The target is a response regulator receiver protein from Spirosoma.

Target sequence: MRQATNPLIYVVDDDPYHLELVNYIFRRYHAHCKLRCFNDGTDMLFHLTHQLDRQLPNLILLDWNMPVMAGNHVLELLRMDSQWQSIPVVVLSNSEVDKDRARSYHLGGRAFIAKAETLQELIDTIALILELWLA

Starting nanobody (VHH), numbered sequentially along the chain: DVQLVESGGGLVQPGGSLRLSCAASGDISGLISNGWYRQAPGKQRELVATISSGGSTEYADSVKGRFTISRDNAKNTVYLQMNSLRPEDTAVYYCNAIIKLTKYLDVNYWGQGTLVTVSS

The structures and binding effects described here are computed, so they are plausible estimates rather than measurements.

The first design combines Y104S and D106L in the nanobody's CDR3. Tyr104 lies against target Lys115, Ala116 and Glu121 and hydrogen-bonds to Glu121 and the Ala114 backbone. Asp106 forms a salt bridge with target Arg101 and hydrogen bonds with Tyr105 and the Phe112 backbone. Predicted binding is weaker, and the nanobody cannot be placed reliably. Serine gives up most of the ring's surface and leucine cannot pair with arginine, so either could be responsible.

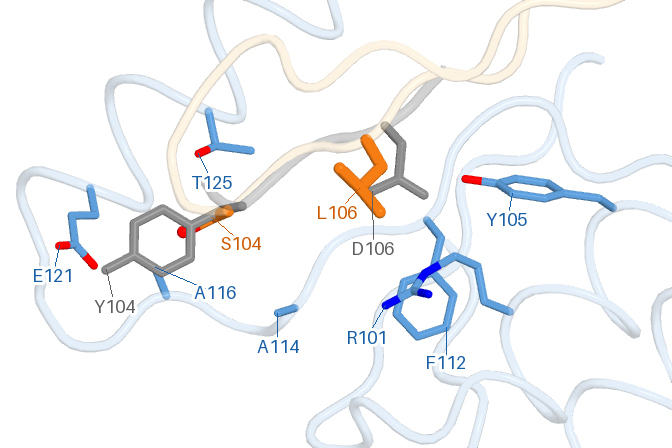
Y104S and D106L near target Arg101, Tyr105 and Glu121, with old side chains gray, new ones orange and target residues blue. Throughout, dashed lines are the polar contacts of just the one model drawn; the text counts only contacts that most of the models share.

The starting nanobody, still the current lead, next receives T102I and D106N. CDR3 Thr102 only grazes target Leu128, while Asp106 pairs with target Arg101. The modelled interface deteriorates, leaving the orientation uncertain. Asparagine keeps the shape of aspartate without its charge, which suggests the salt bridge matters, though the greasier residue at 102 may also contribute.

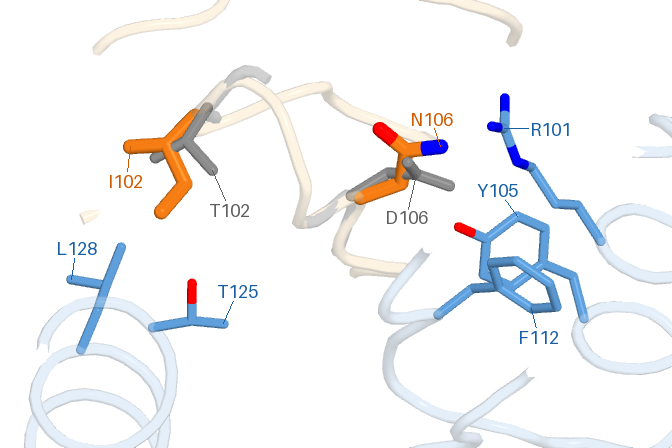
D106N and T102I with target Arg101, Tyr105 and Leu128.

L101I and L105P alter two CDR3 leucines. Leu101 brushes target Leu132, and Leu105 rests on target Leu128 and Ile129. The pair is expected to reduce affinity, and no dependable binding mode emerges. Proline offers less hydrophobic reach and restricts the backbone beside hydrogen-bonding residues, making it the likelier cause.

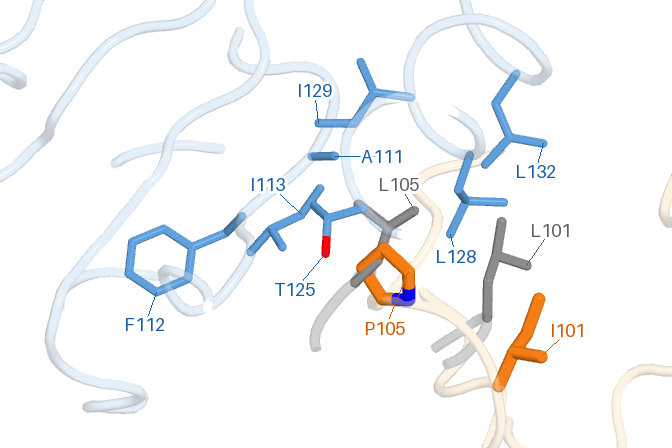
L105P and L101I with target Leu128, Ile129 and Leu132.

Another design introduces phenylalanine twice, through L101F and Y104F. Leu101 is at the edge of the interface by target Leu132, and Tyr104 both contacts and hydrogen-bonds to target Glu121. Binding is predicted to be weaker, with no well-defined complex. Keeping a ring at 104 without its hydroxyl may forfeit the Glu121 bond for nothing in return, or a ring at 101 may be too bulky.

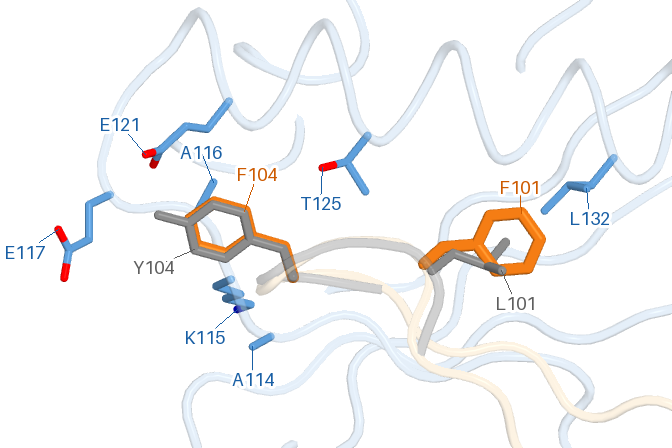
Y104F and L101F with target Ala116, Glu121 and Leu132.

K103G and Y104R change adjacent CDR3 positions. Lys103 has marginal contact with target Glu117, and Tyr104 covers target Lys115, Ala116 and Glu121. The modelled interface deteriorates and its geometry becomes unclear. Arginine might in principle pair with the glutamates, but it could be a poor fit near Lys115 and Ala116, and glycine may loosen the loop.

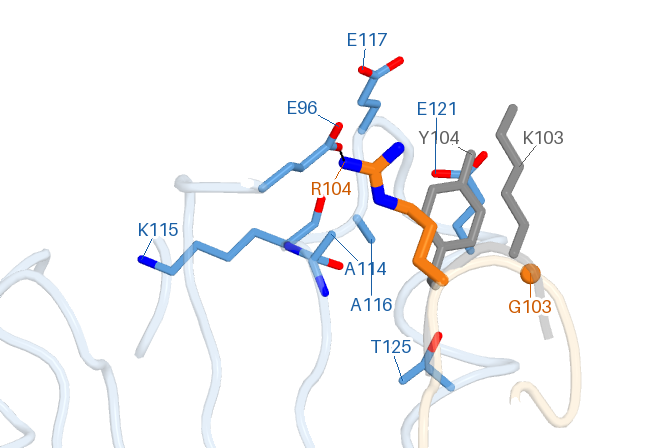
Y104R and K103G with target Lys115, Glu117 and Glu121.

Further along CDR3 come V107M and N108W. Val107 sits against target Trp133. Asn108 touches target Tyr105 and Arg110 and hydrogen-bonds to the backbone of Gly109 and Arg110. These substitutions are expected to reduce affinity, and the placement of the nanobody is doubtful. Both side chains are larger and may crowd a stretch where the two backbones need to approach closely.

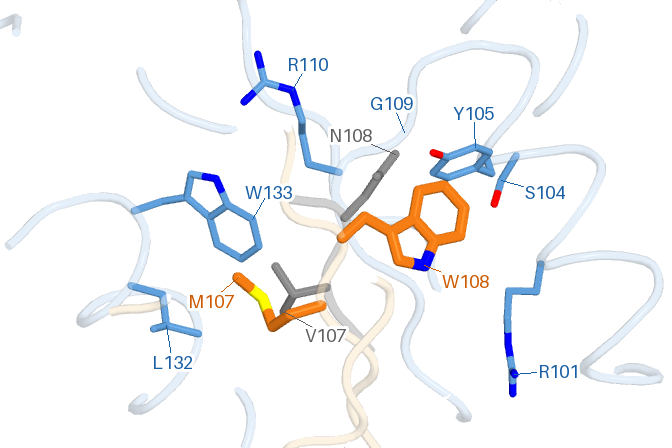
N108W and V107M with target Tyr105, Arg110 and Trp133.

The next design pairs I98V with L101N, both in CDR3. Ile98 leans on target Tyr105, and Leu101 just reaches target Leu132. Predicted binding weakens, without a trustworthy structure to inspect. Valine trims the contact with the tyrosine, and asparagine puts a polar group by a hydrophobic helix face; either might be the cost.

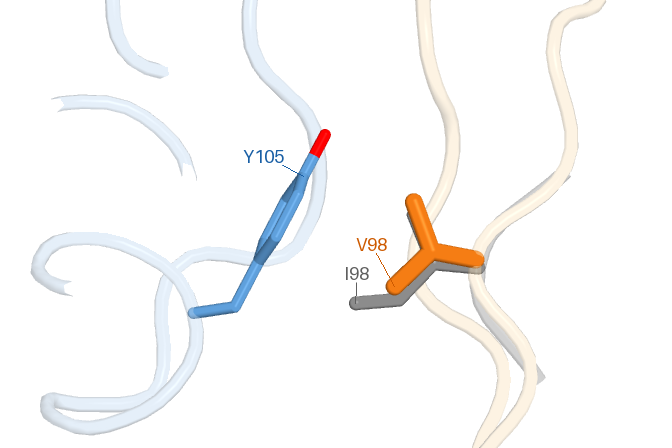
I98V beside target Tyr105.

I98V is then combined with V107S. In the current lead, Ile98 contacts target Tyr105 and Val107 contacts target Trp133. The modelled interface improves, and this design becomes the current lead. Val98 keeps the Tyr105 contact. Ser107 still touches Trp133 and adds hydrogen bonds to target Arg110 and its backbone, while its own backbone bonds to Tyr105.

Elsewhere, CDR1 Ile32 now meets target Arg101, Asp106 settles against target Phe112, and Asn108 exchanges its packing against Arg110 for further hydrogen bonding. A small hydroxyl side chain plausibly suits this polar stretch, although the two substitutions are not separated. Val98 is evidently acceptable here, which casts more suspicion on L101N in the previous design.

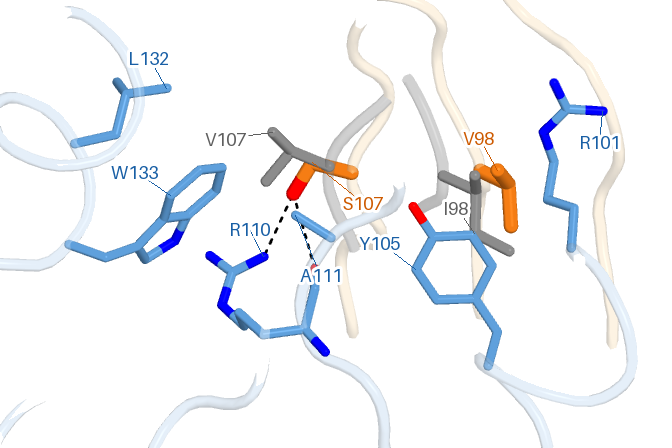
V107S and I98V with target Tyr105, Arg110 and Trp133.

On this background, K103R is tried with S107V. Lys103 now forms a salt bridge with target Glu117, and Ser107 hydrogen-bonds to target Arg110 and Tyr105. Predicted binding is much weaker, and no credible arrangement is found. Restoring valine removes the hydroxyl, consistent with a useful role for serine, but arginine at 103 may also fit poorly despite keeping the charge.

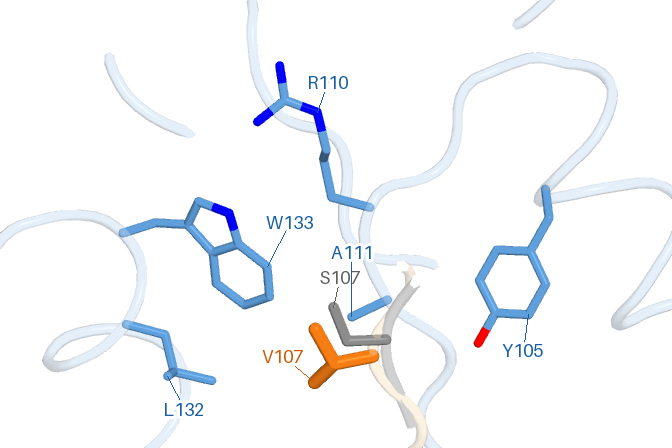
S107V with target Tyr105, Arg110 and Trp133.

Y104I and N108D come next. Tyr104 retains its contacts with target Lys115, Ala116 and Glu121 and its backbone bond to Ala114, while Asn108 touches target Tyr105 and hydrogen-bonds to Gly109 and Arg110. The combination is expected to enhance affinity, and both substitutions join the current lead.

Ile104 loses the Lys115 contact and the Glu121 hydrogen bond, but keeps the backbone bond and nestles among target Ile113, Ala114, Ala116, Glu121 and Thr125. Asp108 gives up the Gly109 bond and forms a salt bridge with Arg110. A compact, branched side chain may fill the partly hydrophobic site at 104 well, and a carboxylate complements arginine. Either or both could supply the gain.

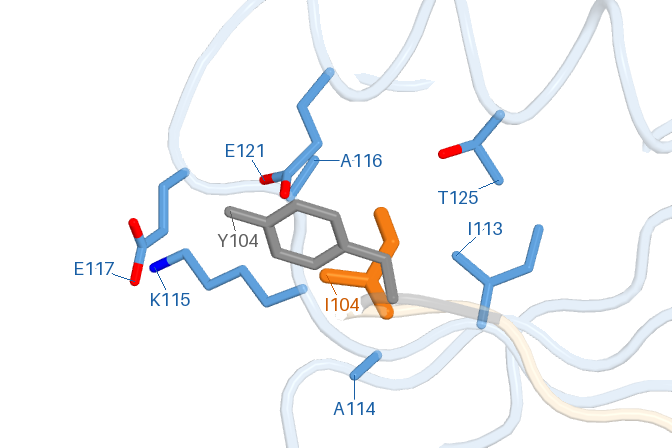
Y104I among target Ile113, Ala114, Ala116, Glu121 and Thr125.

The following design carries K103N and L105I. Lys103 pairs with target Glu117, and Leu105 lies across target Thr125, Leu128 and Ile129. The modelled interface deteriorates sharply, with no reliable docking. Asparagine cannot make the salt bridge, and isoleucine branches closer to the backbone than leucine, so it may fit the helix less well.

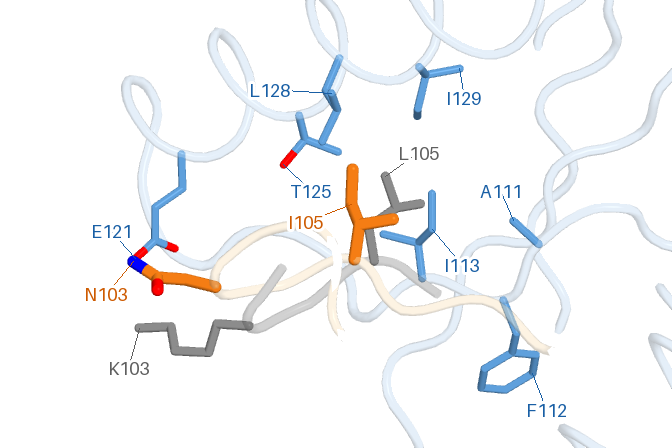
L105I and K103N with target Glu121, Thr125, Leu128 and Ile129.

L105N is tested together with S107G. Leu105 covers the same patch on the target helix, while Ser107 touches target Trp133 and hydrogen-bonds to Arg110 and Tyr105. A large loss of affinity is expected, and the binding mode is unresolved. Asparagine would place an amide against hydrophobic residues, and glycine removes the hydroxyl and adds flexibility, so both probably carry a cost.

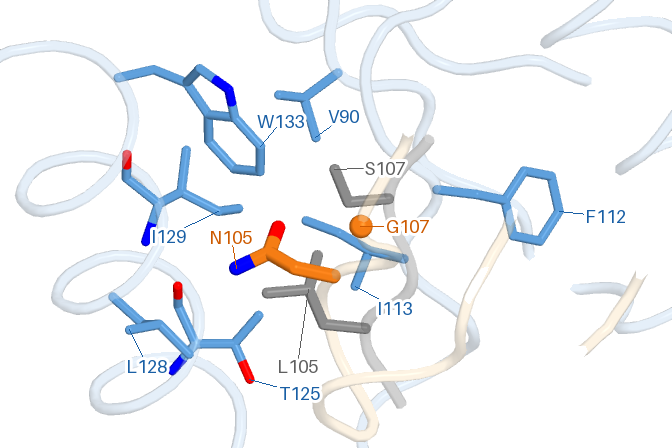
L105N and S107G, overlaid on the earlier design's pose, with target Leu128, Ile129 and Trp133.

I32S in CDR1 accompanies V98L in CDR3. Ile32 rests against target Arg101, and Val98 against target Tyr105. Binding is predicted to be far weaker, and the nanobody has no convincing position. Serine may be too small to cover the arginine. Leucine at 98 lacks the branch near the backbone that isoleucine and valine share, which could disturb the base of the loop.

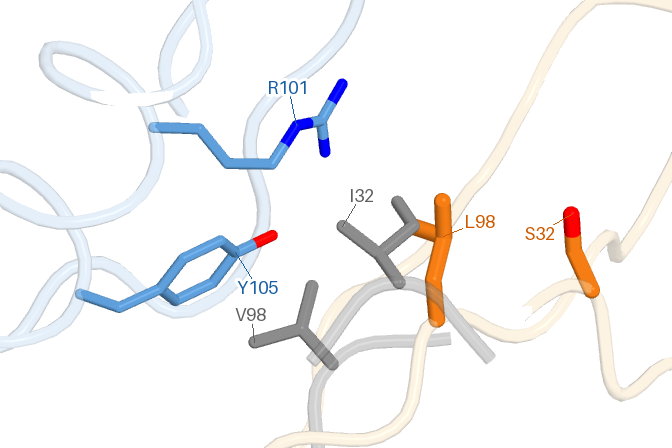
V98L and I32S with target Arg101 and Tyr105.

S52T in CDR2 is paired with L101I in CDR3. Ser52 has no consistent contact with the target, and Leu101 only skims target Leu132. Predicted binding is stronger, making this design the current lead. Thr52 still makes no lasting contact, and Ile101 lightly touches target Leu128 as well as Leu132. These contacts do little to explain the gain. The result does suggest that proline was the main problem when L101I was combined with L105P.

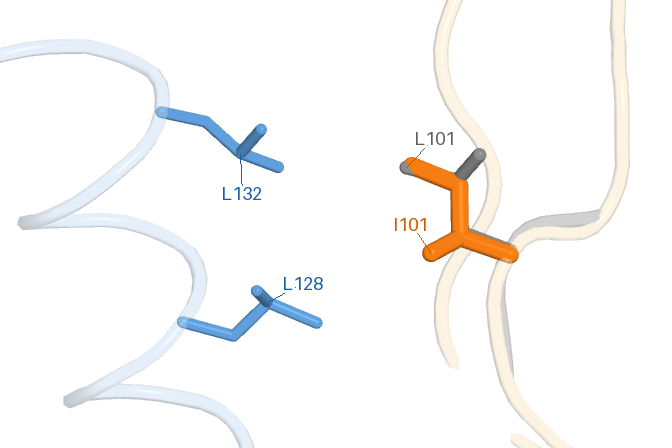
L101I beside target Leu128 and Leu132.

I104L and D106G return to the middle of CDR3. Ile104 sits among target Ile113, Ala114, Ala116, Glu121 and Thr125, and Asp106 engages target Arg101, Tyr105 and Phe112. The modelled interface deteriorates greatly, and its structure is too uncertain to read. Glycine removes the salt bridge and frees the backbone, which alone might account for the loss, so leucine at 104 cannot be judged separately.

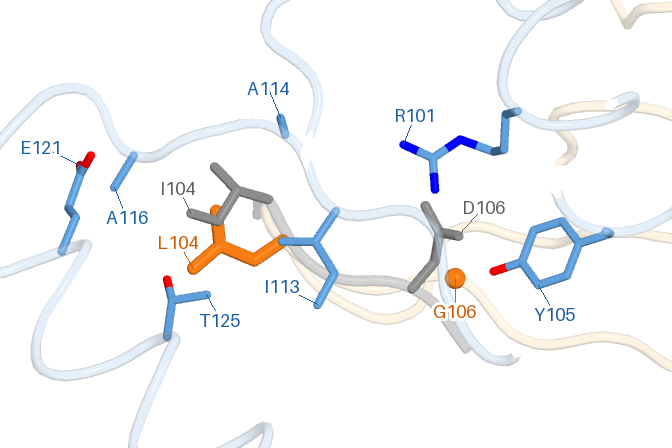
I104L and D106G with target Arg101, Tyr105, Ile113 and Thr125.

The best design overall carries S52T, I98V, L101I, Y104I, V107S and N108D. Its predicted binding is much stronger than that of the starting nanobody, although confidence in the modelled interface is only moderate.

Final sequence: DVQLVESGGGLVQPGGSLRLSCAASGDISGLISNGWYRQAPGKQRELVATITSGGSTEYADSVKGRFTISRDNAKNTVYLQMNSLRPEDTAVYYCNAVIKITKILDSDYWGQGTLVTVSS

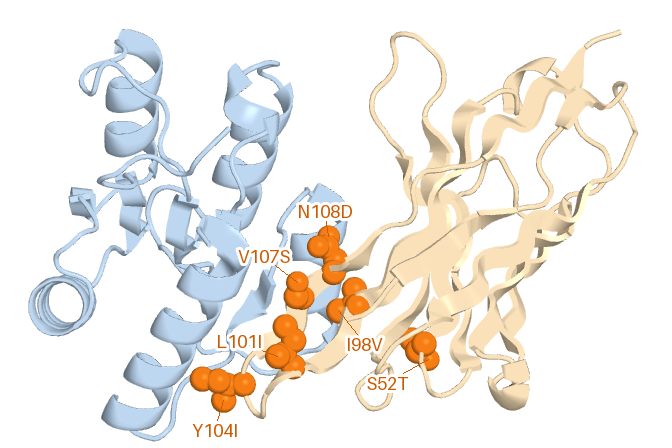
The final complex, with the target pale blue, the nanobody pale orange and the substituted side chains as orange spheres.

For this target, the predictions favor a CDR3 that runs along the segment from Arg110 to Ala114, with backbone hydrogen bonds from nanobody positions 104, 106 and 108. On the hydrophobic side, they favor isoleucine at 104, by target Ile113 and Ala116, and leucine at 105, against target Thr125, Leu128 and Ile129. On the polar side, they favor aspartates at 106 and 108, facing target Arg101 and Arg110, with a small hydrogen-bonding serine between them. Lysine at 103 supplies the opposite charge for a target glutamate, which is Glu121 in the final model.

Supporting contacts come from aliphatic nanobody side chains: Val98 on target Tyr105, Ile32 on target Arg101 and framework Leu47 on target His106. Nanobody Lys100 remains close to the like charge of Arg101, and changing it is untested.

Because every design changes two positions, the preferences at single positions are inferences. With that caveat, the predictions argue against removing the charge at 106, replacing Leu105 or Lys103 even with similar residues, enlarging 107 and 108 together, or putting glycine or proline in the contacting stretch of CDR3.